The target was a MacB-like periplasmic core domain-containing protein from candidate phyla bacteria, possibly a single domain of it: MITRISDVSYNTVGFIHDKVIEDASTSQIGFIEGDAVLDLHKNTIGYILFGRIEDMHHDALAYIEGDILYDATHTVIAYLYSERIEDAFHNTVGYVHNQADKSMIAALIIFGFISLI

The starting design was a 94-residue minibinder: MRKIVLKTDGKYGKNIEKEMKEFFAKFGVEAEIEDVGEFDYENMKEIAKEFLNEEELEELMKALEEKKKRKGSLSSEDILVLYARALKRKLEQQ

The site spanned target strands bearing Leu49, Arg52, Glu54 and Tyr63 to Glu65, and loops bearing Asp35, Phe50 and His57 to Asp59. The binder met it with helices 1, 3 and 4. Every structure and binding outcome here was predicted by computation, not measured. Each candidate was built on the running best, initially the starting design, and compared with it.

When Val81Met was introduced, predicted binding became tighter. On binder helix 4, valine had touched only target Arg52, whereas methionine also reached Leu49 and Phe50. The longer, flexible side chain probably covered this hydrophobic patch more fully. The substitution was carried forward.

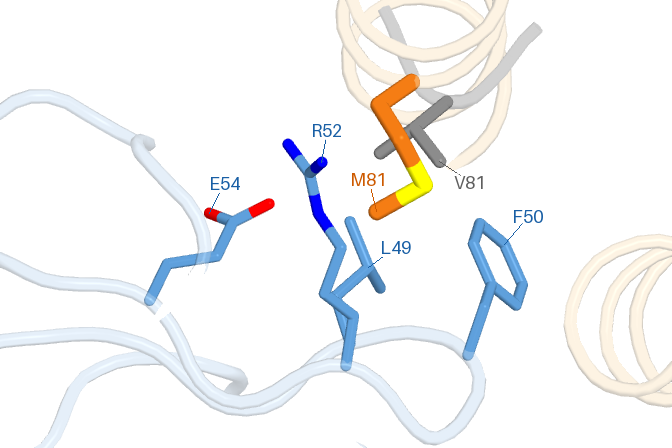
Val81Met beside target Leu49, Phe50, Arg52 and Glu54, with the old side chain gray, the new one orange and target residues blue. These views use one predicted model apiece and draw its polar contacts as dashes; the description keeps to bonds found in a majority of the models.

The candidate with Asn15His and Phe27Leu showed a loss in computed affinity. On helix 1, Asn15 had hydrogen-bonded to the backbone of target Ile64; histidine bonded to Glu65 instead and added packing against Tyr63. Binder position 27 had no lasting target contact either way. The loss could not be assigned to one substitution, and both were dropped.

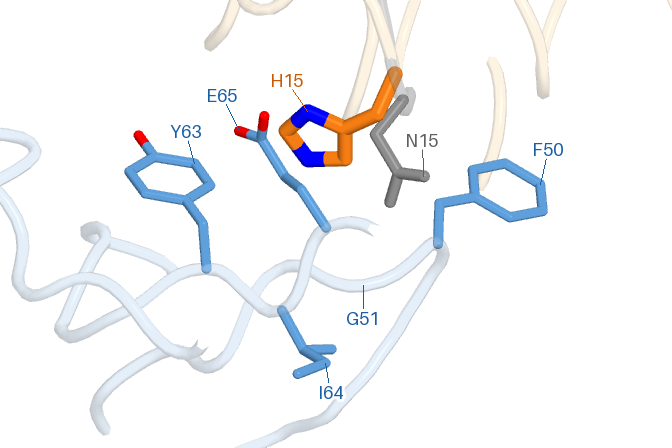
Asn15His beside target Tyr63, Ile64 and Glu65.

With Ile16Val, modelled affinity diminished versus the running best. The helix 1 isoleucine had grazed target Phe50 and Arg52, and the shorter valine grazed only Phe50. Such marginal contacts explained little of the decline. Ile16 stayed.

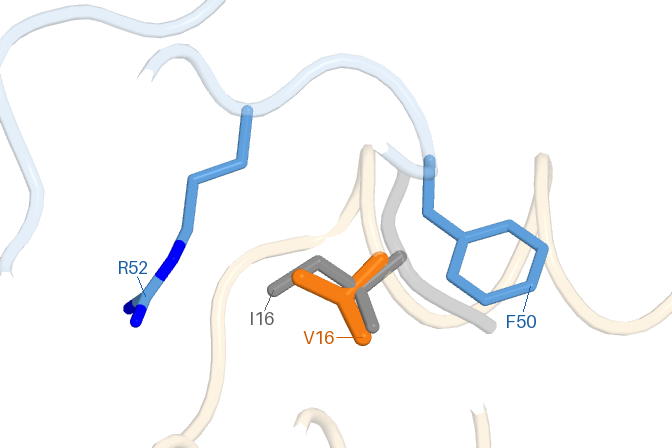
Ile16Val near target Phe50 and Arg52.

Binding after Asn15His, Glu19Asn and Lys68Leu was predicted to be stronger. This time His15 kept the hydrogen bond to the target's Ile64 backbone while lying against Gly51, Tyr63 and Glu65. One turn along helix 1, Asn19 retained glutamate's packing against target Phe50 and added a hydrogen bond to its backbone. Position 68, on helix 3, made no consistent contact. The new bond plausibly helped, though its effect was not isolated. All three substitutions were kept.

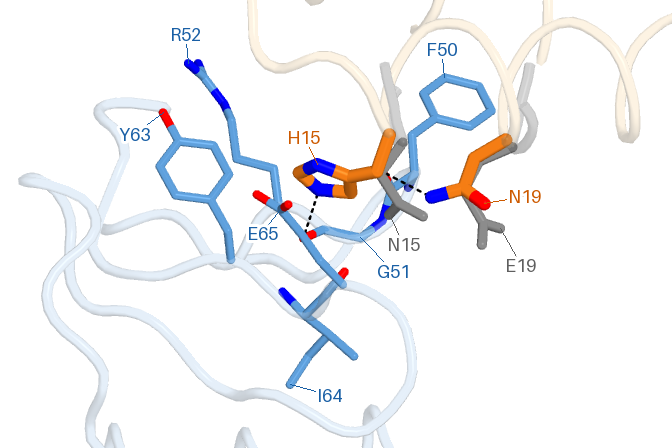
Asn15His and Glu19Asn with target Phe50, Gly51, Tyr63, Ile64 and Glu65.

For His15Lys with Glu50Gln, expected affinity was lower than that of the running best. Lysine touched only target Glu65, giving up Gly51, Tyr63 and the Ile64 backbone bond, which suggested that a compact ring fitted here better than a flexible charged chain. Binder position 50, on helix 2, did not engage the target. Neither substitution was adopted.

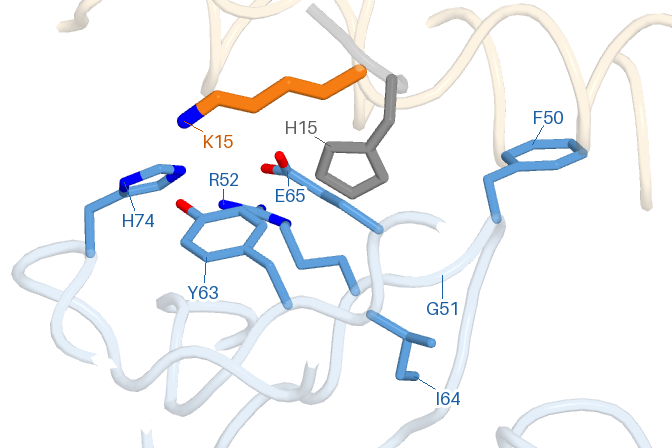
His15Lys near target Gly51, Tyr63, Ile64 and Glu65.

Introducing Lys14Arg, Met20Phe and Lys67Arg gave looser predicted binding. On helix 3, Arg67 kept lysine's salt bridge to target Asp59, its bond to the His58 backbone and its proximity to the like-charged Arg52, and added a bond to the His57 backbone. Phe20 met target Phe50 as methionine had, position 14 had no stable contact, and binder Arg85 gained a salt bridge to target Asp35. These contacts did not account for the loss, and the candidate was set aside.

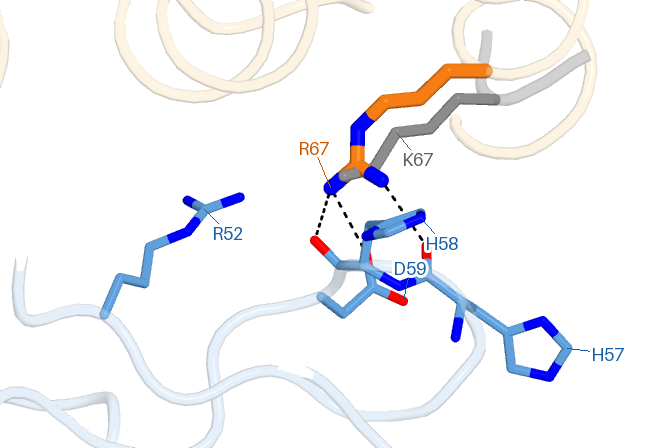
Lys67Arg with target Arg52, His57, His58 and Asp59.

The candidate combining His15Arg, Ile16Val and Lys71Asp registered a loss in modelled affinity. Arg15, like lysine, touched only target Glu65, while Val16 rested against Tyr63. On helix 3, Asp71 replaced a salt bridge to target Asp59 with two neighbouring negative charges. That repulsion and the lost histidine contacts may have outweighed gains elsewhere, including contact between binder Leu82 and target His58. The running best stood.

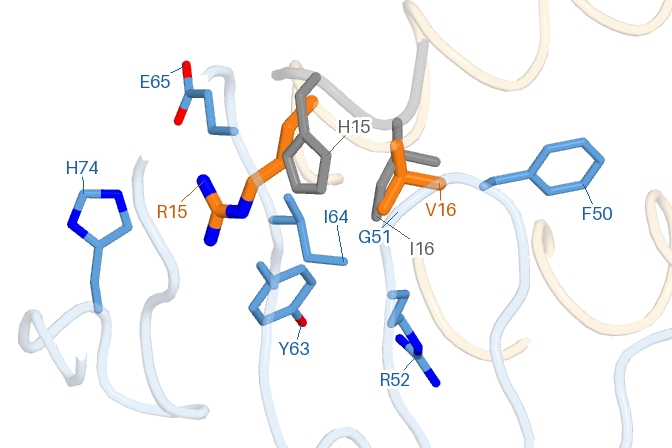
His15Arg and Ile16Val near target Phe50, Tyr63, Ile64 and Glu65.

With Phe23Leu, Arg70Tyr and Glu77Phe, predicted affinity fell far below the running best. The candidate could not be placed reliably on the target, so its contacts were unknown. Previously, binder Phe23 had lain against target Phe50, Arg70 had held target His57 and Asp59, and Glu77 had formed a salt bridge to target Arg52 and a hydrogen bond to Tyr63. Removing two charged partners at once was probably costly. None of the three was kept.

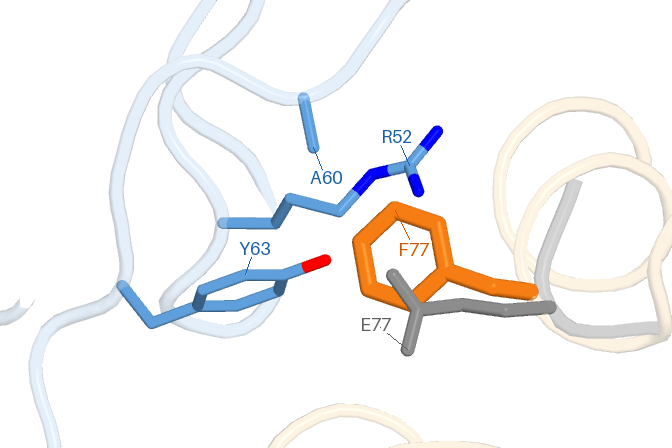
Glu77Phe near target Arg52, Ala60 and Tyr63, with the candidate laid onto the earlier design's pose.

Computed binding after Asp78Glu and Lys88Met was about the same. On helix 4, either acid at position 78 paired with target Arg52 and sat near the like-charged Asp59. Met88 touched target Asp35 and Leu49 but lacked lysine's Asp35 salt bridge and Phe50 contact. Binder Arg85 and Arg89 both gained bridges to Asp35, perhaps compensating. The running best was left unchanged.

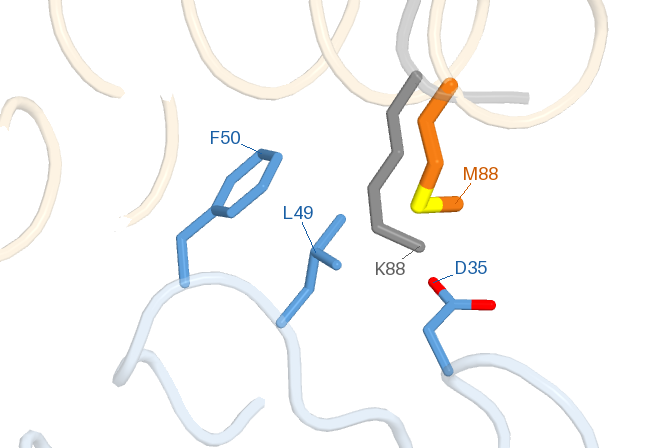
Lys88Met beside target Asp35, Leu49 and Phe50.

For Leu82Phe, predicted affinity was higher than that of the running best. The helix 4 leucine had made no persistent target contact, whereas phenylalanine settled against target His58. The larger aromatic side chain apparently closed the gap to that loop, and it was carried forward.

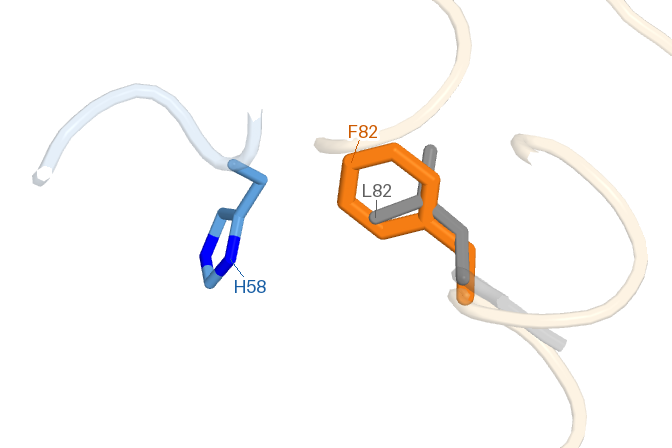
Leu82Phe beside target His58.

When His15Lys, Lys67Arg and Met81Arg were introduced, modelled binding became far looser, and no dependable bound arrangement emerged. Met81 had lain against target Leu49, Phe50 and Arg52, so arginine there would bring a positive charge to a hydrophobic patch beside another arginine. This was a plausible cause, although the other two substitutions had also appeared in poorer candidates. All three were discarded.

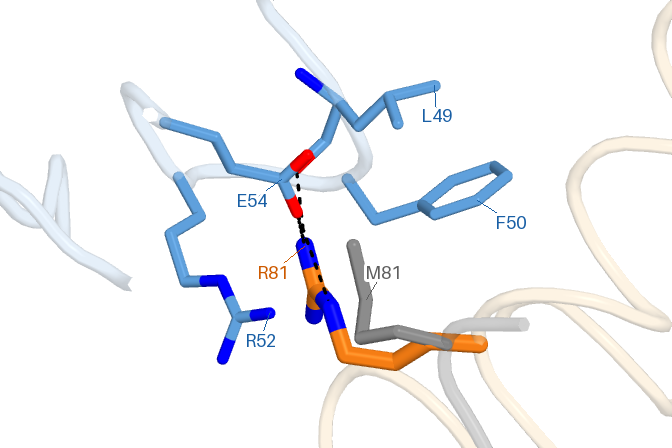
Met81Arg with target Leu49, Phe50, Arg52 and Glu54.

The Arg85His candidate showed a loss in expected affinity. On helix 4, histidine still touched target Leu49 and His58, added Tyr47, and hydrogen-bonded to Asp35 and Glu54, but arginine's salt bridge to Glu54 was gone. Binder Met81 and Lys88 also lost contact with target Phe50, and Lys88 lost its Asp35 bridge. The new contacts seemingly did not repay these losses, and Arg85 stayed.

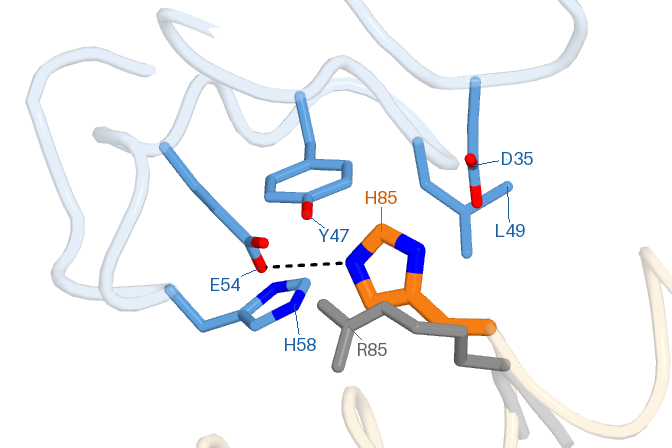
Arg85His among target Asp35, Tyr47, Leu49, Glu54 and His58.

With Ile16Val and Phe23Trp, computed affinity diminished versus the running best. Position 16 still touched target Tyr63 and position 23 still touched Phe50, while binder Lys88 lost contact with target Leu49. The contacts offered little explanation, and because Ile16Val had been unfavorable alone, tryptophan's own effect remained unclear. Neither was retained.

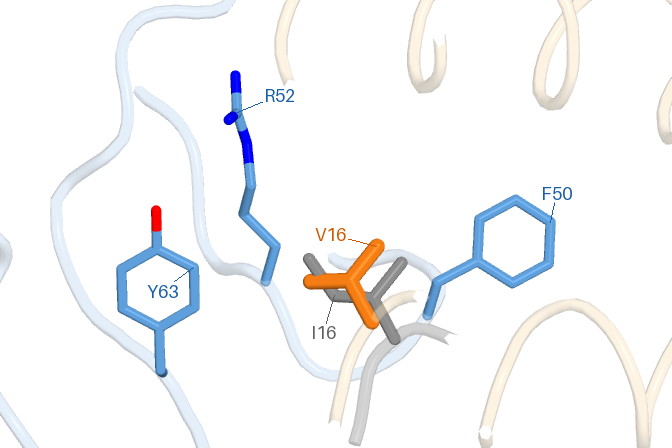
Ile16Val near target Phe50, Arg52 and Tyr63.

Binding after Phe23Val was predicted to be much weaker. Valine still reached target Phe50 from helix 1, but binder Met20 no longer did, and Lys88 lost its salt bridge to target Asp35. A small branched side chain probably could not sustain the hydrophobic cluster around Phe50 as the ring had. Phe23 stayed.

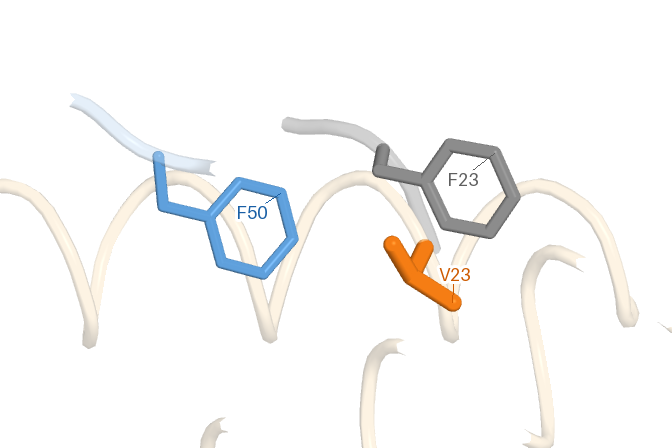
Phe23Val beside target Phe50, with the old binder laid onto the new pose.

For Lys45Asn with Lys88Tyr, modelled affinity was higher than that of the running best. Tyr88 gave up lysine's salt bridge but lay across target Gly34 and Asp35 as well as Leu49 and Phe50, while binder Arg85 and Arg89 formed bridges to Asp35. Those bridges had also appeared alongside Met88 without a gain, so the broad ring was a likelier contributor. Position 45, on helix 2, had no regular target contact but was not tested separately. Both substitutions were kept.

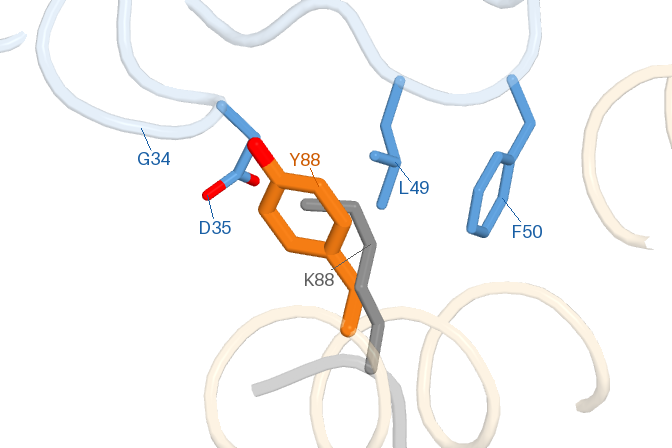
Lys88Tyr with target Gly34, Asp35, Leu49 and Phe50.

Introducing Glu77Ser made predicted binding far looser. The helix 4 glutamate had rested against target Arg52 and Tyr63, forming a salt bridge with the first and a hydrogen bond with the second. Serine managed only a hydrogen bond to Arg52, suggesting that this position needed glutamate's charge, its reach or both. Glu77 stayed.

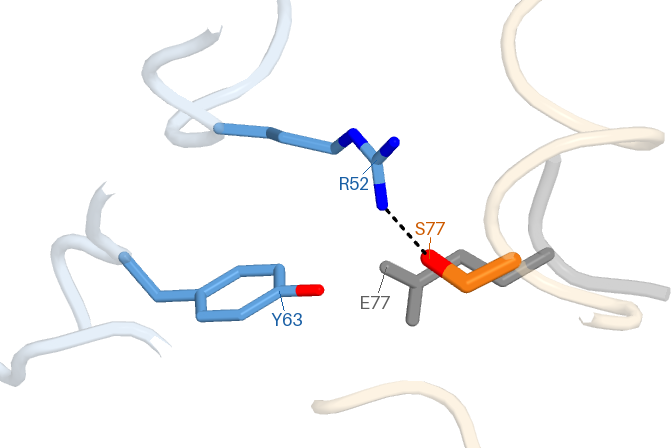
Glu77Ser beside target Arg52 and Tyr63.

The overall best design carried Asn15His, Glu19Asn, Lys45Asn, Lys68Leu, Val81Met, Leu82Phe and Lys88Tyr. It was predicted to bind far better than the starting design, and its interface was modelled with confidence.

Its sequence was: MRKIVLKTDGKYGKHIEKNMKEFFAKFGVEAEIEDVGEFDYENMNEIAKEFLNEEELEELMKALEEKLKRKGSLSSEDILMFYARALYRKLEQQ

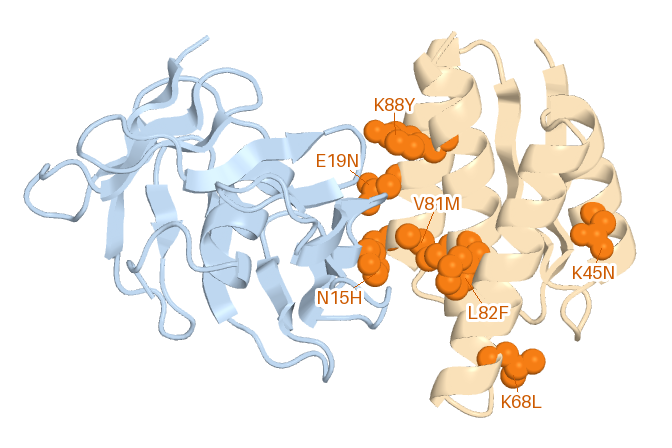
The whole final complex, with the target pale blue, the binder pale orange and side chains that differ from the start as orange spheres.

Taken together, the predictions favored a binder that enclosed target Phe50 and Leu49 in substantial hydrophobic side chains. Met20 and Phe23 came from helix 1 and Met81 and Tyr88 from helix 4, with the small Ala84 alongside, while Phe82 covered target His58. Single substitutions supported Phe23, Met81, Phe82 and the more peripheral Ile16. His15 against target Tyr63, Asn19 at the Phe50 backbone and Tyr88 were favored only in combinations.

Around that patch, the predictions favored complementary charges: binder Glu77 and Asp78 facing target Arg52, Lys67 and Arg70 facing target Asp59, Arg85 spanning target Glu54 and Asp35, and Arg89 joining it at Asp35. Of these, Glu77 and Arg85 had the most direct support. The clearest things to avoid were shrinking Phe23 to valine and replacing Glu77 with a short neutral side chain. Combined substitutions also argued, less firmly, against lysine or arginine at position 15, arginine at position 81 and an acid at position 71 facing target Asp59.